Redesigning a nanobody against a Prevotellaceae YD repeat protein

The target was a Prevotellaceae protein annotated as YD repeat (Two copies), or possibly one domain of it.

Target sequence: MTQEELKVEYDKYNTSSIFDSLKESVEAQIIVTEVYKGFYYEIIPYSFLRVGMRKGNPVKQFNRLKSTKNLYFYGFNDKKQIIEVREGCEIENQFDYQFLFYEKDMFKSLIYNNGKILQNVSYCYQKKGNLVDKVLGKGRFGGREEYYFYDEDDKLQKIEVKQYDRIGQEAANLFYTIKYGPDGSIDTITKSTSMYEEIVYTEKKGELYPIKI

Starting nanobody: QVQLVESGGGLVQAGGSLRLSCAASGLTSPFNAMAWFRRAPGKEREFVAAILWVGGSTYYADSVKGRFTISRDHAKNTVSLQMNSLRPEDTAVYYCAATFGDDYKFPRIPHFYDYWGQGTRVTVSA

Folding the sequences together gives this model.
Amino acid sequence: MTQEELKVEYDKYNTSSIFDSLKESVEAQIIVTEVYKGFYYEIIPYSFLRVGMRKGNPVKQFNRLKSTKNLYFYGFNDKKQIIEVREGCEIENQFDYQFLFYEKDMFKSLIYNNGKILQNVSYCYQKKGNLVDKVLGKGRFGGREEYYFYDEDDKLQKIEVKQYDRIGQEAANLFYTIKYGPDGSIDTITKSTSMYEEIVYTEKKGELYPIKI
Amino acid sequence: QVQLVESGGGLVQAGGSLRLSCAASGLTSPFNAMAWFRRAPGKEREFVAAILWVGGSTYYADSVKGRFTISRDHAKNTVSLQMNSLRPEDTAVYYCAATFGDDYKFPRIPHFYDYWGQGTRVTVSA
Repeated sequence: MTQEELKVEYDKYNTSSIFDSLKESVEAQIIVTEVYKGFYYEIIPYSFLRVGMRKGNPVKQFNRLKSTKNLYFYGFNDKKQIIEVREGCEIENQFDYQFLFYEKDMFKSLIYNNGKILQNVSYCYQKKGNLVDKVLGKGRFGGREEYYFYDEDDKLQKIEVKQYDRIGQEAANLFYTIKYGPDGSIDTITKSTSMYEEIVYTEKKGELYPIKI
Repeated sequence: QVQLVESGGGLVQAGGSLRLSCAASGLTSPFNAMAWFRRAPGKEREFVAAILWVGGSTYYADSVKGRFTISRDHAKNTVSLQMNSLRPEDTAVYYCAATFGDDYKFPRIPHFYDYWGQGTRVTVSA
């Protein structure tokens, strides 16, 4: 799928009537909802850790909370797959929505803001049953393609990122390198561009890189 | 090839004003978002302000809200930061940052931005 084909897909899904229809059909399939204060499940490998965000905590009685801000609602279907993510916005009782549609060895992701405007369409391709191979995406003003590289033990080692600007031209590429400790847990995630290299995540004792949003 | 160059820093007395500018070069199209971050001596980078290029949505740190204004010039592909009612605690090196990322919920996060300038120093004396 090319960036031109992704643009066609983006335009296809970018209406409020399509949002309303998708929301209705997806929510009819939700069996269980889990609620977290802050993000918890990463739909794309390390998507939040790569930007230094802190993992959230479970909420058992969300109706006792005074705010919907920074709440994440994960809706699961009868196959225990996440099909909807609602994220509480800065504005009370408003949400961004992500819808997930699963097929053999791939899923499609659609992200809408609280105004029902499509922010992103992405196609996540998998290999060896459940390893992410590539993610091909088109946002409102650009495109992003990610390629995933594993070692012989199927541990993710590197993510290469191709970025496309508003007119579809290739912008600067970047990559993430994942290093593991002796016990197999993540030690660091390092971001590399043509201009710099920096650690964006470290699992050192009790330390996550918190950035207030 | 893509470069961000900050200007407009300097020494100013408390209560004064400065205007920072950031010029982007080597582009075929504008960035999707641009931002200002600052680093005071001995501290980590702190978000100051961000602007989305289309639609013009703006974001501010609470510490600068109402005193600082971020703005853009589409024709010159520049972003500016008007800093009014300056305080000694605003003393820092101010960095321009930019990205082609389209996830507006991350504009406060430094790791969201892929391009950075070298910084311009602002000193606010008592």

The site spread across several strands, including target residues Q163, A171, K191 and E198, the loops carrying F141 and R166, and a helix bearing V51. The nanobody approached mainly through CDR3, helped by its other loops and framework. Numbering runs sequentially along each chain and follows no antibody scheme. All structures and binding effects here came from computation, not experiment.

1. F106P was predicted to destabilize the complex severely relative to the starting design. The CDR3 phenylalanine had rested against target F48, V51 and M53, and the variant could not be placed reliably. Losing an aromatic ring from that hydrophobic patch while constraining the backbone was the likely cost.

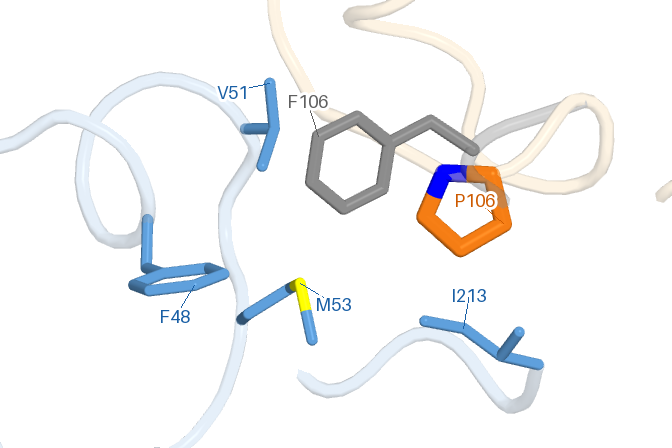
F106P laid onto the earlier pose, with the old side chain gray, the new one orange and target F48, V51, M53 and I213 blue. The close-ups each come from a single predicted structure, whose polar contacts are dashed; a bond that most other predictions lack is treated as absent in the text.

2. The Y113L variant engaged the target less strongly than the current lead in the prediction. This CDR3 position lost its backbone hydrogen bonds to target K191 and Y196, the pose shifted, and binder H111 lost its hydrogen bonds too. The tyrosine may have helped position the main chain.

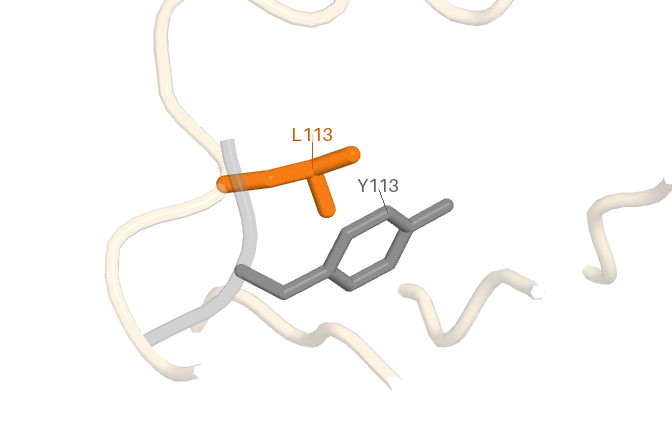
Y113L, with no target residue close enough to draw.

3. With K105D/R108W/I109N/Y115L, the modelled binder held the target far less firmly. No dependable pose emerged. In CDR3, K105 had formed a salt bridge with target E87, I109 had touched target V51, and Y115 had bonded to the backbone of target A172. An aspartate facing E87 could be repulsive, but its effect was not isolated.

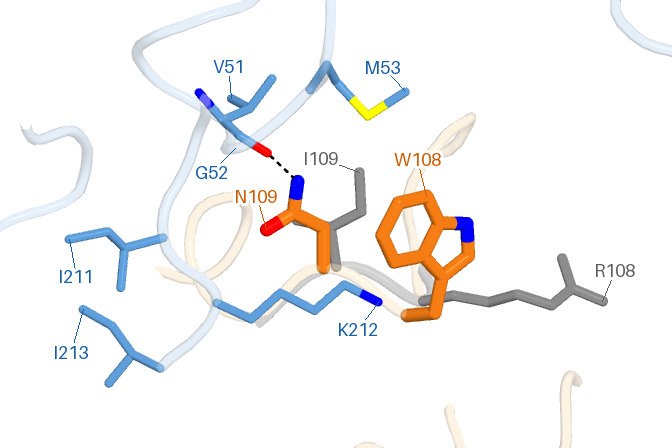
I109N and R108W near target V51, M53 and I211 to I213.

4. Swapping in F100N/P110M/H111Y/D114Q gave a much weaker predicted binder, whose placement was uncertain. Binder F100 had lain against target D165 and A171, H111 had hydrogen-bonded to target E198, and D114 had paired with target K191. Glutamine cannot keep that salt bridge, one of several possible costs.

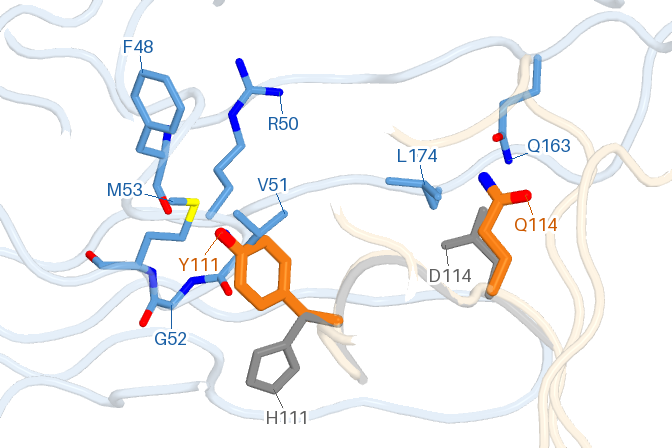
H111Y and D114Q laid onto the earlier pose, near target R50, V51, Q163 and L174.

5. D102Y was computed to be about on par with the current lead. The CDR3 aspartate had hydrogen-bonded to the backbone of target R140 and F141, whereas tyrosine spread across target N120, K138, G139 and G142 to R144. Broader packing apparently offset the lost bonds, and the mutation was not retained.

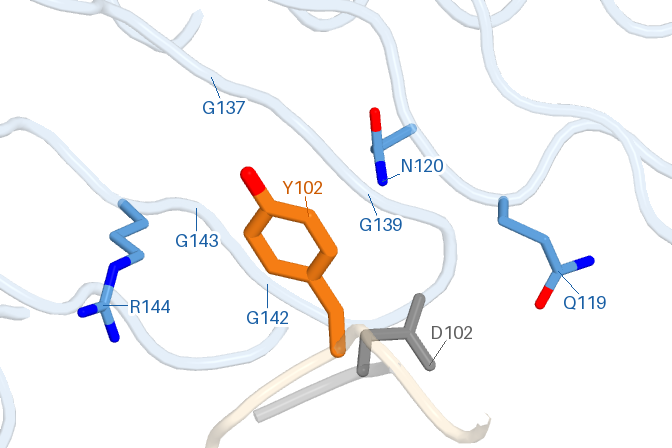
D102Y beside target N120, G139, G142, G143 and R144.

6. The F100N/H111V/Y113S/D114V variant was dropped, with far poorer predicted binding. It gave no trustworthy pose. All four CDR3 residues had contacted the target, with H111, Y113 and D114 converging on target K191, so disruption of that polar network plausibly contributed.

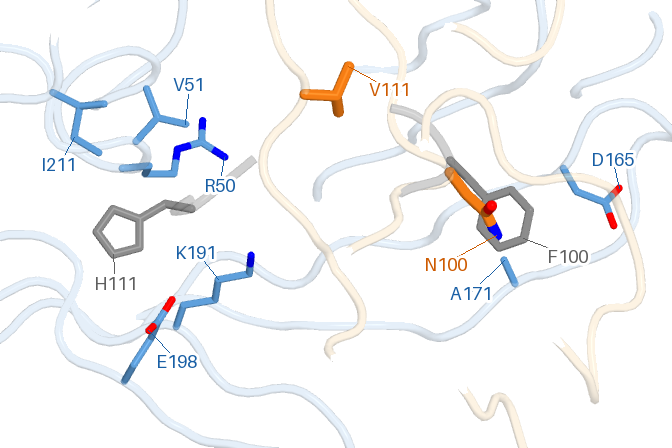
H111V and F100N laid onto the earlier pose, near target V51, D165, A171, K191 and E198.

7. S29G/P107G/R108K/I109N stabilized the modelled complex, and this variant replaced the starting design as the current lead. Where I109 had packed against target V51, asparagine hydrogen-bonded to its backbone. G29 in CDR1 gave up serine's bond to target D165, while binder positions 107 and 108 still made no lasting contact. The pose shifted, and binder Y115 moved its hydrogen bond from target A172 to Q163. Either the new bonds or glycine's flexibility might have helped.

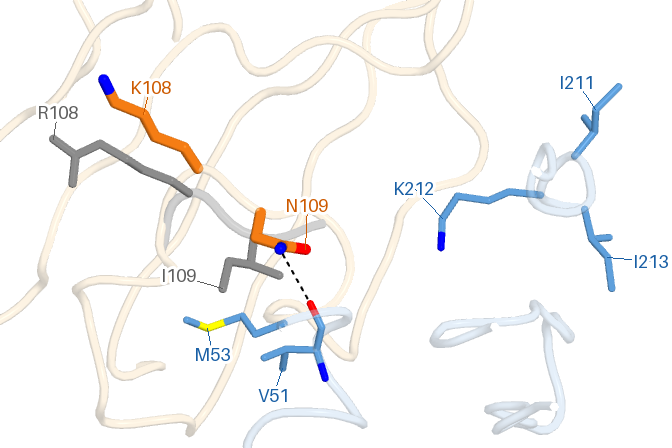
I109N and R108K near target V51, M53 and I211 to I213.

8. The T28I variant was predicted to engage the target less strongly than the current lead. The CDR1 threonine had by now only grazed target D165, I167 and Q169, and isoleucine settled against I167. That added contact did not explain the loss, although the polar surroundings may have disfavored a hydrophobic side chain.

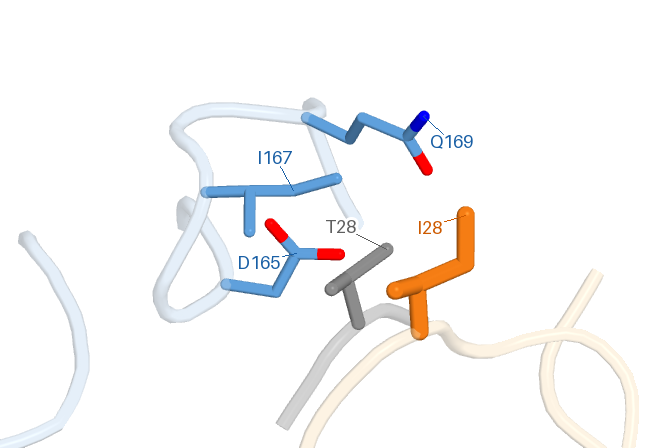
T28I beside target D165, I167 and Q169.

9. With M34D, the binder was expected to hold the target more firmly, and the mutation was carried forward. Neither side chain at this CDR1 position touched the target consistently. Elsewhere, binder W53, F100 and H111 gained packing against target R166, Q163 and E198, respectively, suggesting an indirect effect on the loops.

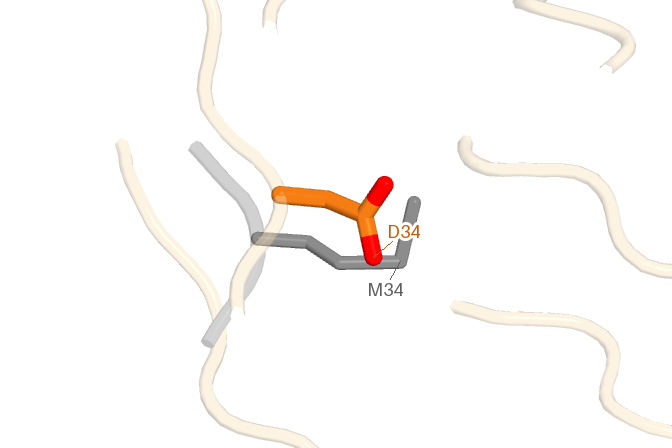
M34D, with no target residue within drawing range.

10. Introducing P30D left a much weaker binder in the calculation. The CDR1 proline had leaned on target F141, whereas aspartate formed a salt bridge with target R166. In this background, the charge pair seemingly could not replace proline's packing or rigidity.

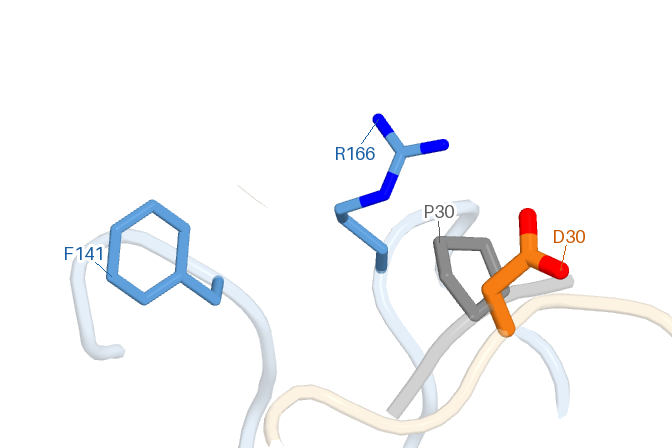
P30D with target F141 and R166.

11. P30S/W53Y/V54A/Y104D was predicted to bind far more loosely than the current lead. Binder positions 30 and 53 stopped packing against target F141, while position 54 in CDR2 moved from target R140 to F141. Binder position 104 remained marginal, and framework R45 lost its salt bridge to target E198. Poorer coverage of F141 was one plausible cause.

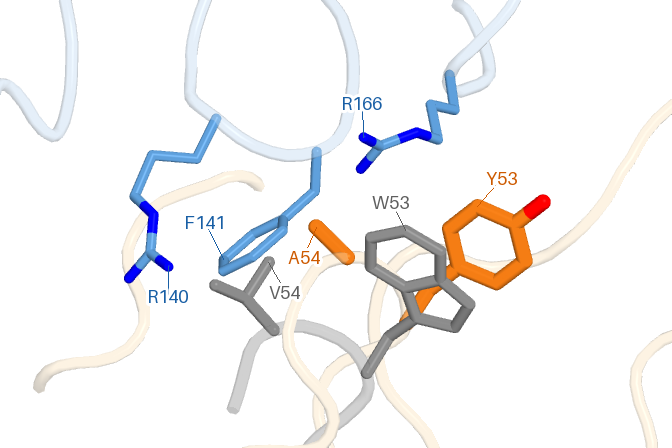
W53Y and V54A beside target R140, F141 and R166.

12. The F112L variant was discarded, its computed binding much worse. Leucine actually packed against target V51, which the CDR3 phenylalanine had only brushed, but binder F106 lost contact with target F48 and V51. The ring at 112 may therefore have supported the loop's shape.

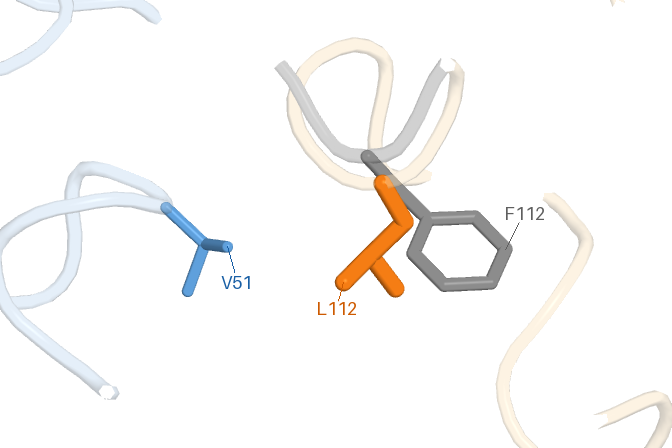
F112L beside target V51.

13. N32A/K105Y/N109W/H111I greatly destabilized the predicted complex, leaving no reliable pose. Binder N32 had touched target F141, while binder K105, N109 and H111 had made polar bonds to target E87, the V51 backbone and E198, respectively. The more hydrophobic replacements probably could not reproduce those bonds.

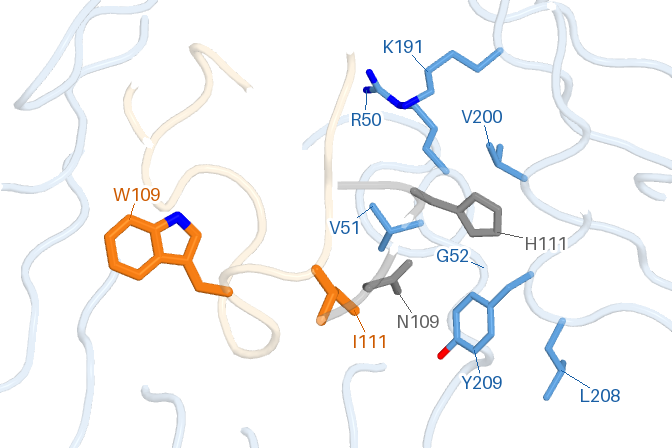
H111I and N109W laid onto the earlier pose, near target V51, K191, V200 and Y209.

14. The P30S/V54A/Y104D/N109S variant engaged the target less strongly than the current lead, as modelled. S109 kept the bond to the backbone of target V51, but S30 lost proline's packing against target F141, and A54 again moved onto F141. The setback was milder than in round 11, hinting that keeping W53 helped, although position 109 also differed.

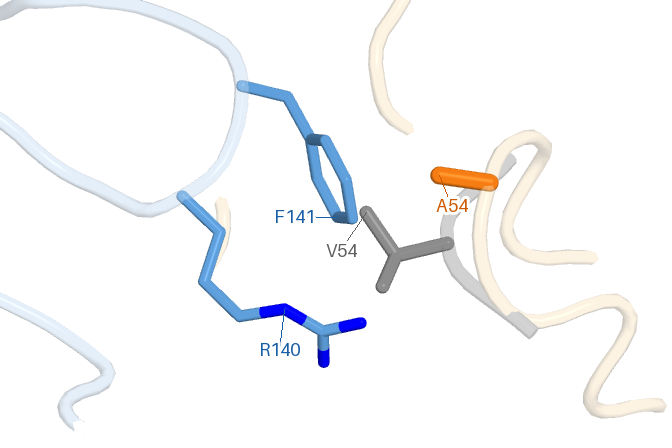
V54A beside target R140 and F141.

15. With F106P, now made in the current lead, the predicted hold on the target was less firm. Proline gave up the contacts with target F48, V51 and M53, and binder K105 switched its salt bridge from target E87 to D96. Lost hydrophobic packing again seemed costly, though less so than in round 1.

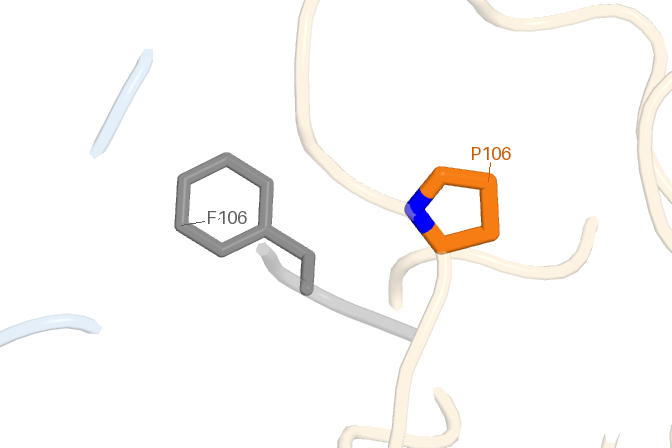
F106P with the old binder laid onto the new pose and no target residue near enough to draw.

16. Swapping in T28D/P30D/F106P/Y115F produced a stronger predicted binder, which became the current lead. T28 had hardly reached the target, but in the shifted pose D28 formed a salt bridge with target R166, used its backbone to bond with target D165 and R166, and touched target I167. F115 packed against target Q163, A171 and A172, which tyrosine had only skimmed, and framework V2 gained a backbone bond to A171. D30 merely grazed target F141, and P106 made no lasting contact. Since P30D and F106P had each hurt alone, the new contacts may have outweighed their cost, or the new pose reduced it.

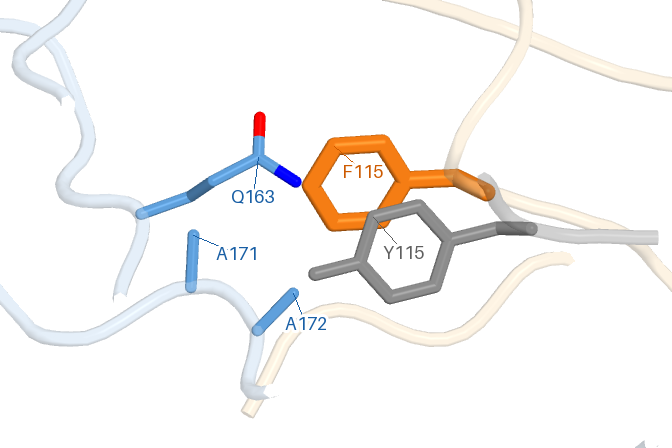
Y115F beside target Q163, A171 and A172.

17. D28T/D30P/G107L/F115Y was computed to bind far more loosely than the current lead. T28 lost the bonds to target D165 and R166, Y115 traded packing for a hydrogen bond to target Q163, and binder V2 lost its bond to target A171. Binder P30 made only glancing contact and L107 nothing steady. This fitted a role for D28 and F115, although losing glycine's flexibility could also have mattered.

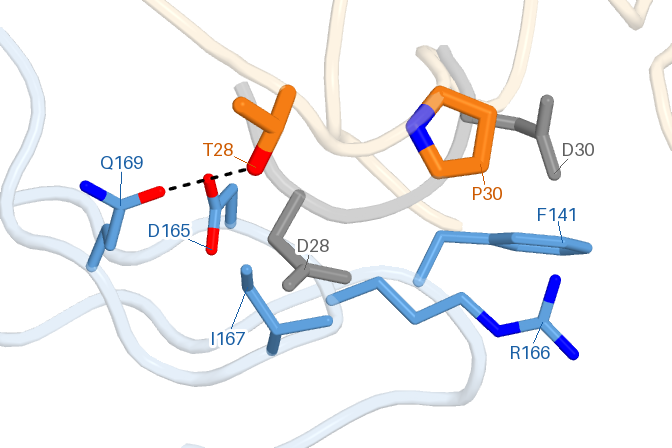
D28T and D30P near target F141, D165, R166, I167 and Q169.

The best design came from round 16 and was predicted to bind far better than the start, with a confidently modelled interface. It carried T28D/S29G/P30D/M34D/F106P/P107G/R108K/I109N/Y115F.

Final sequence: QVQLVESGGGLVQAGGSLRLSCAASGLDGDFNADAWFRRAPGKEREFVAAILWVGGSTYYADSVKGRFTISRDHAKNTVSLQMNSLRPEDTAVYYCAATFGDDYKPGKNPHFYDFWGQGTRVTVSA

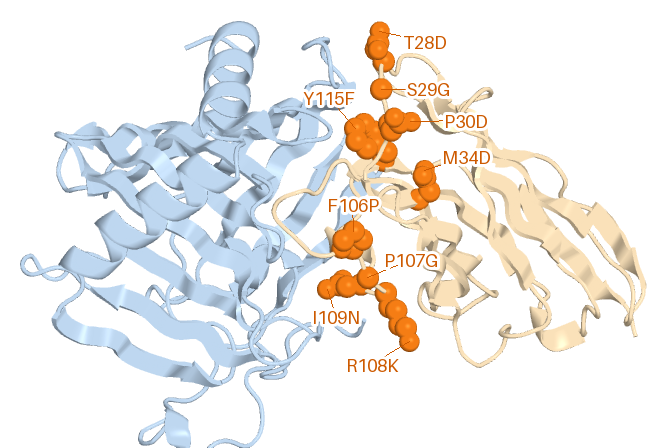
The final complex, with the target pale blue, the binder pale orange and side chains differing from the start as orange spheres.

The predictions favored a binder that kept its polar CDR3 anchors: a positive K105 for target E87, a negative D114 for target R144 and K191, H111 for target E198 and V51, and a small hydrogen-bonding residue at 109 for the V51 backbone. Aromatic W53 and F100 covered target F141, while framework R45 and W116 met target E198 and Y196. The best combination added an acid at 28 facing target R166 and phenylalanine at 115 against target Q163, A171 and A172, though neither was tested alone. Aspartate at 34 helped by itself, apparently indirectly.

The predictions disfavored leucine in place of binder F112 or Y113, isoleucine at 28, and every combination that replaced K105, H111 or D114. P30D and F106P were unfavorable singly and improved on the current lead only as part of a set with T28D and Y115F, so the preferred side chain at those positions appeared to depend on the rest of the interface.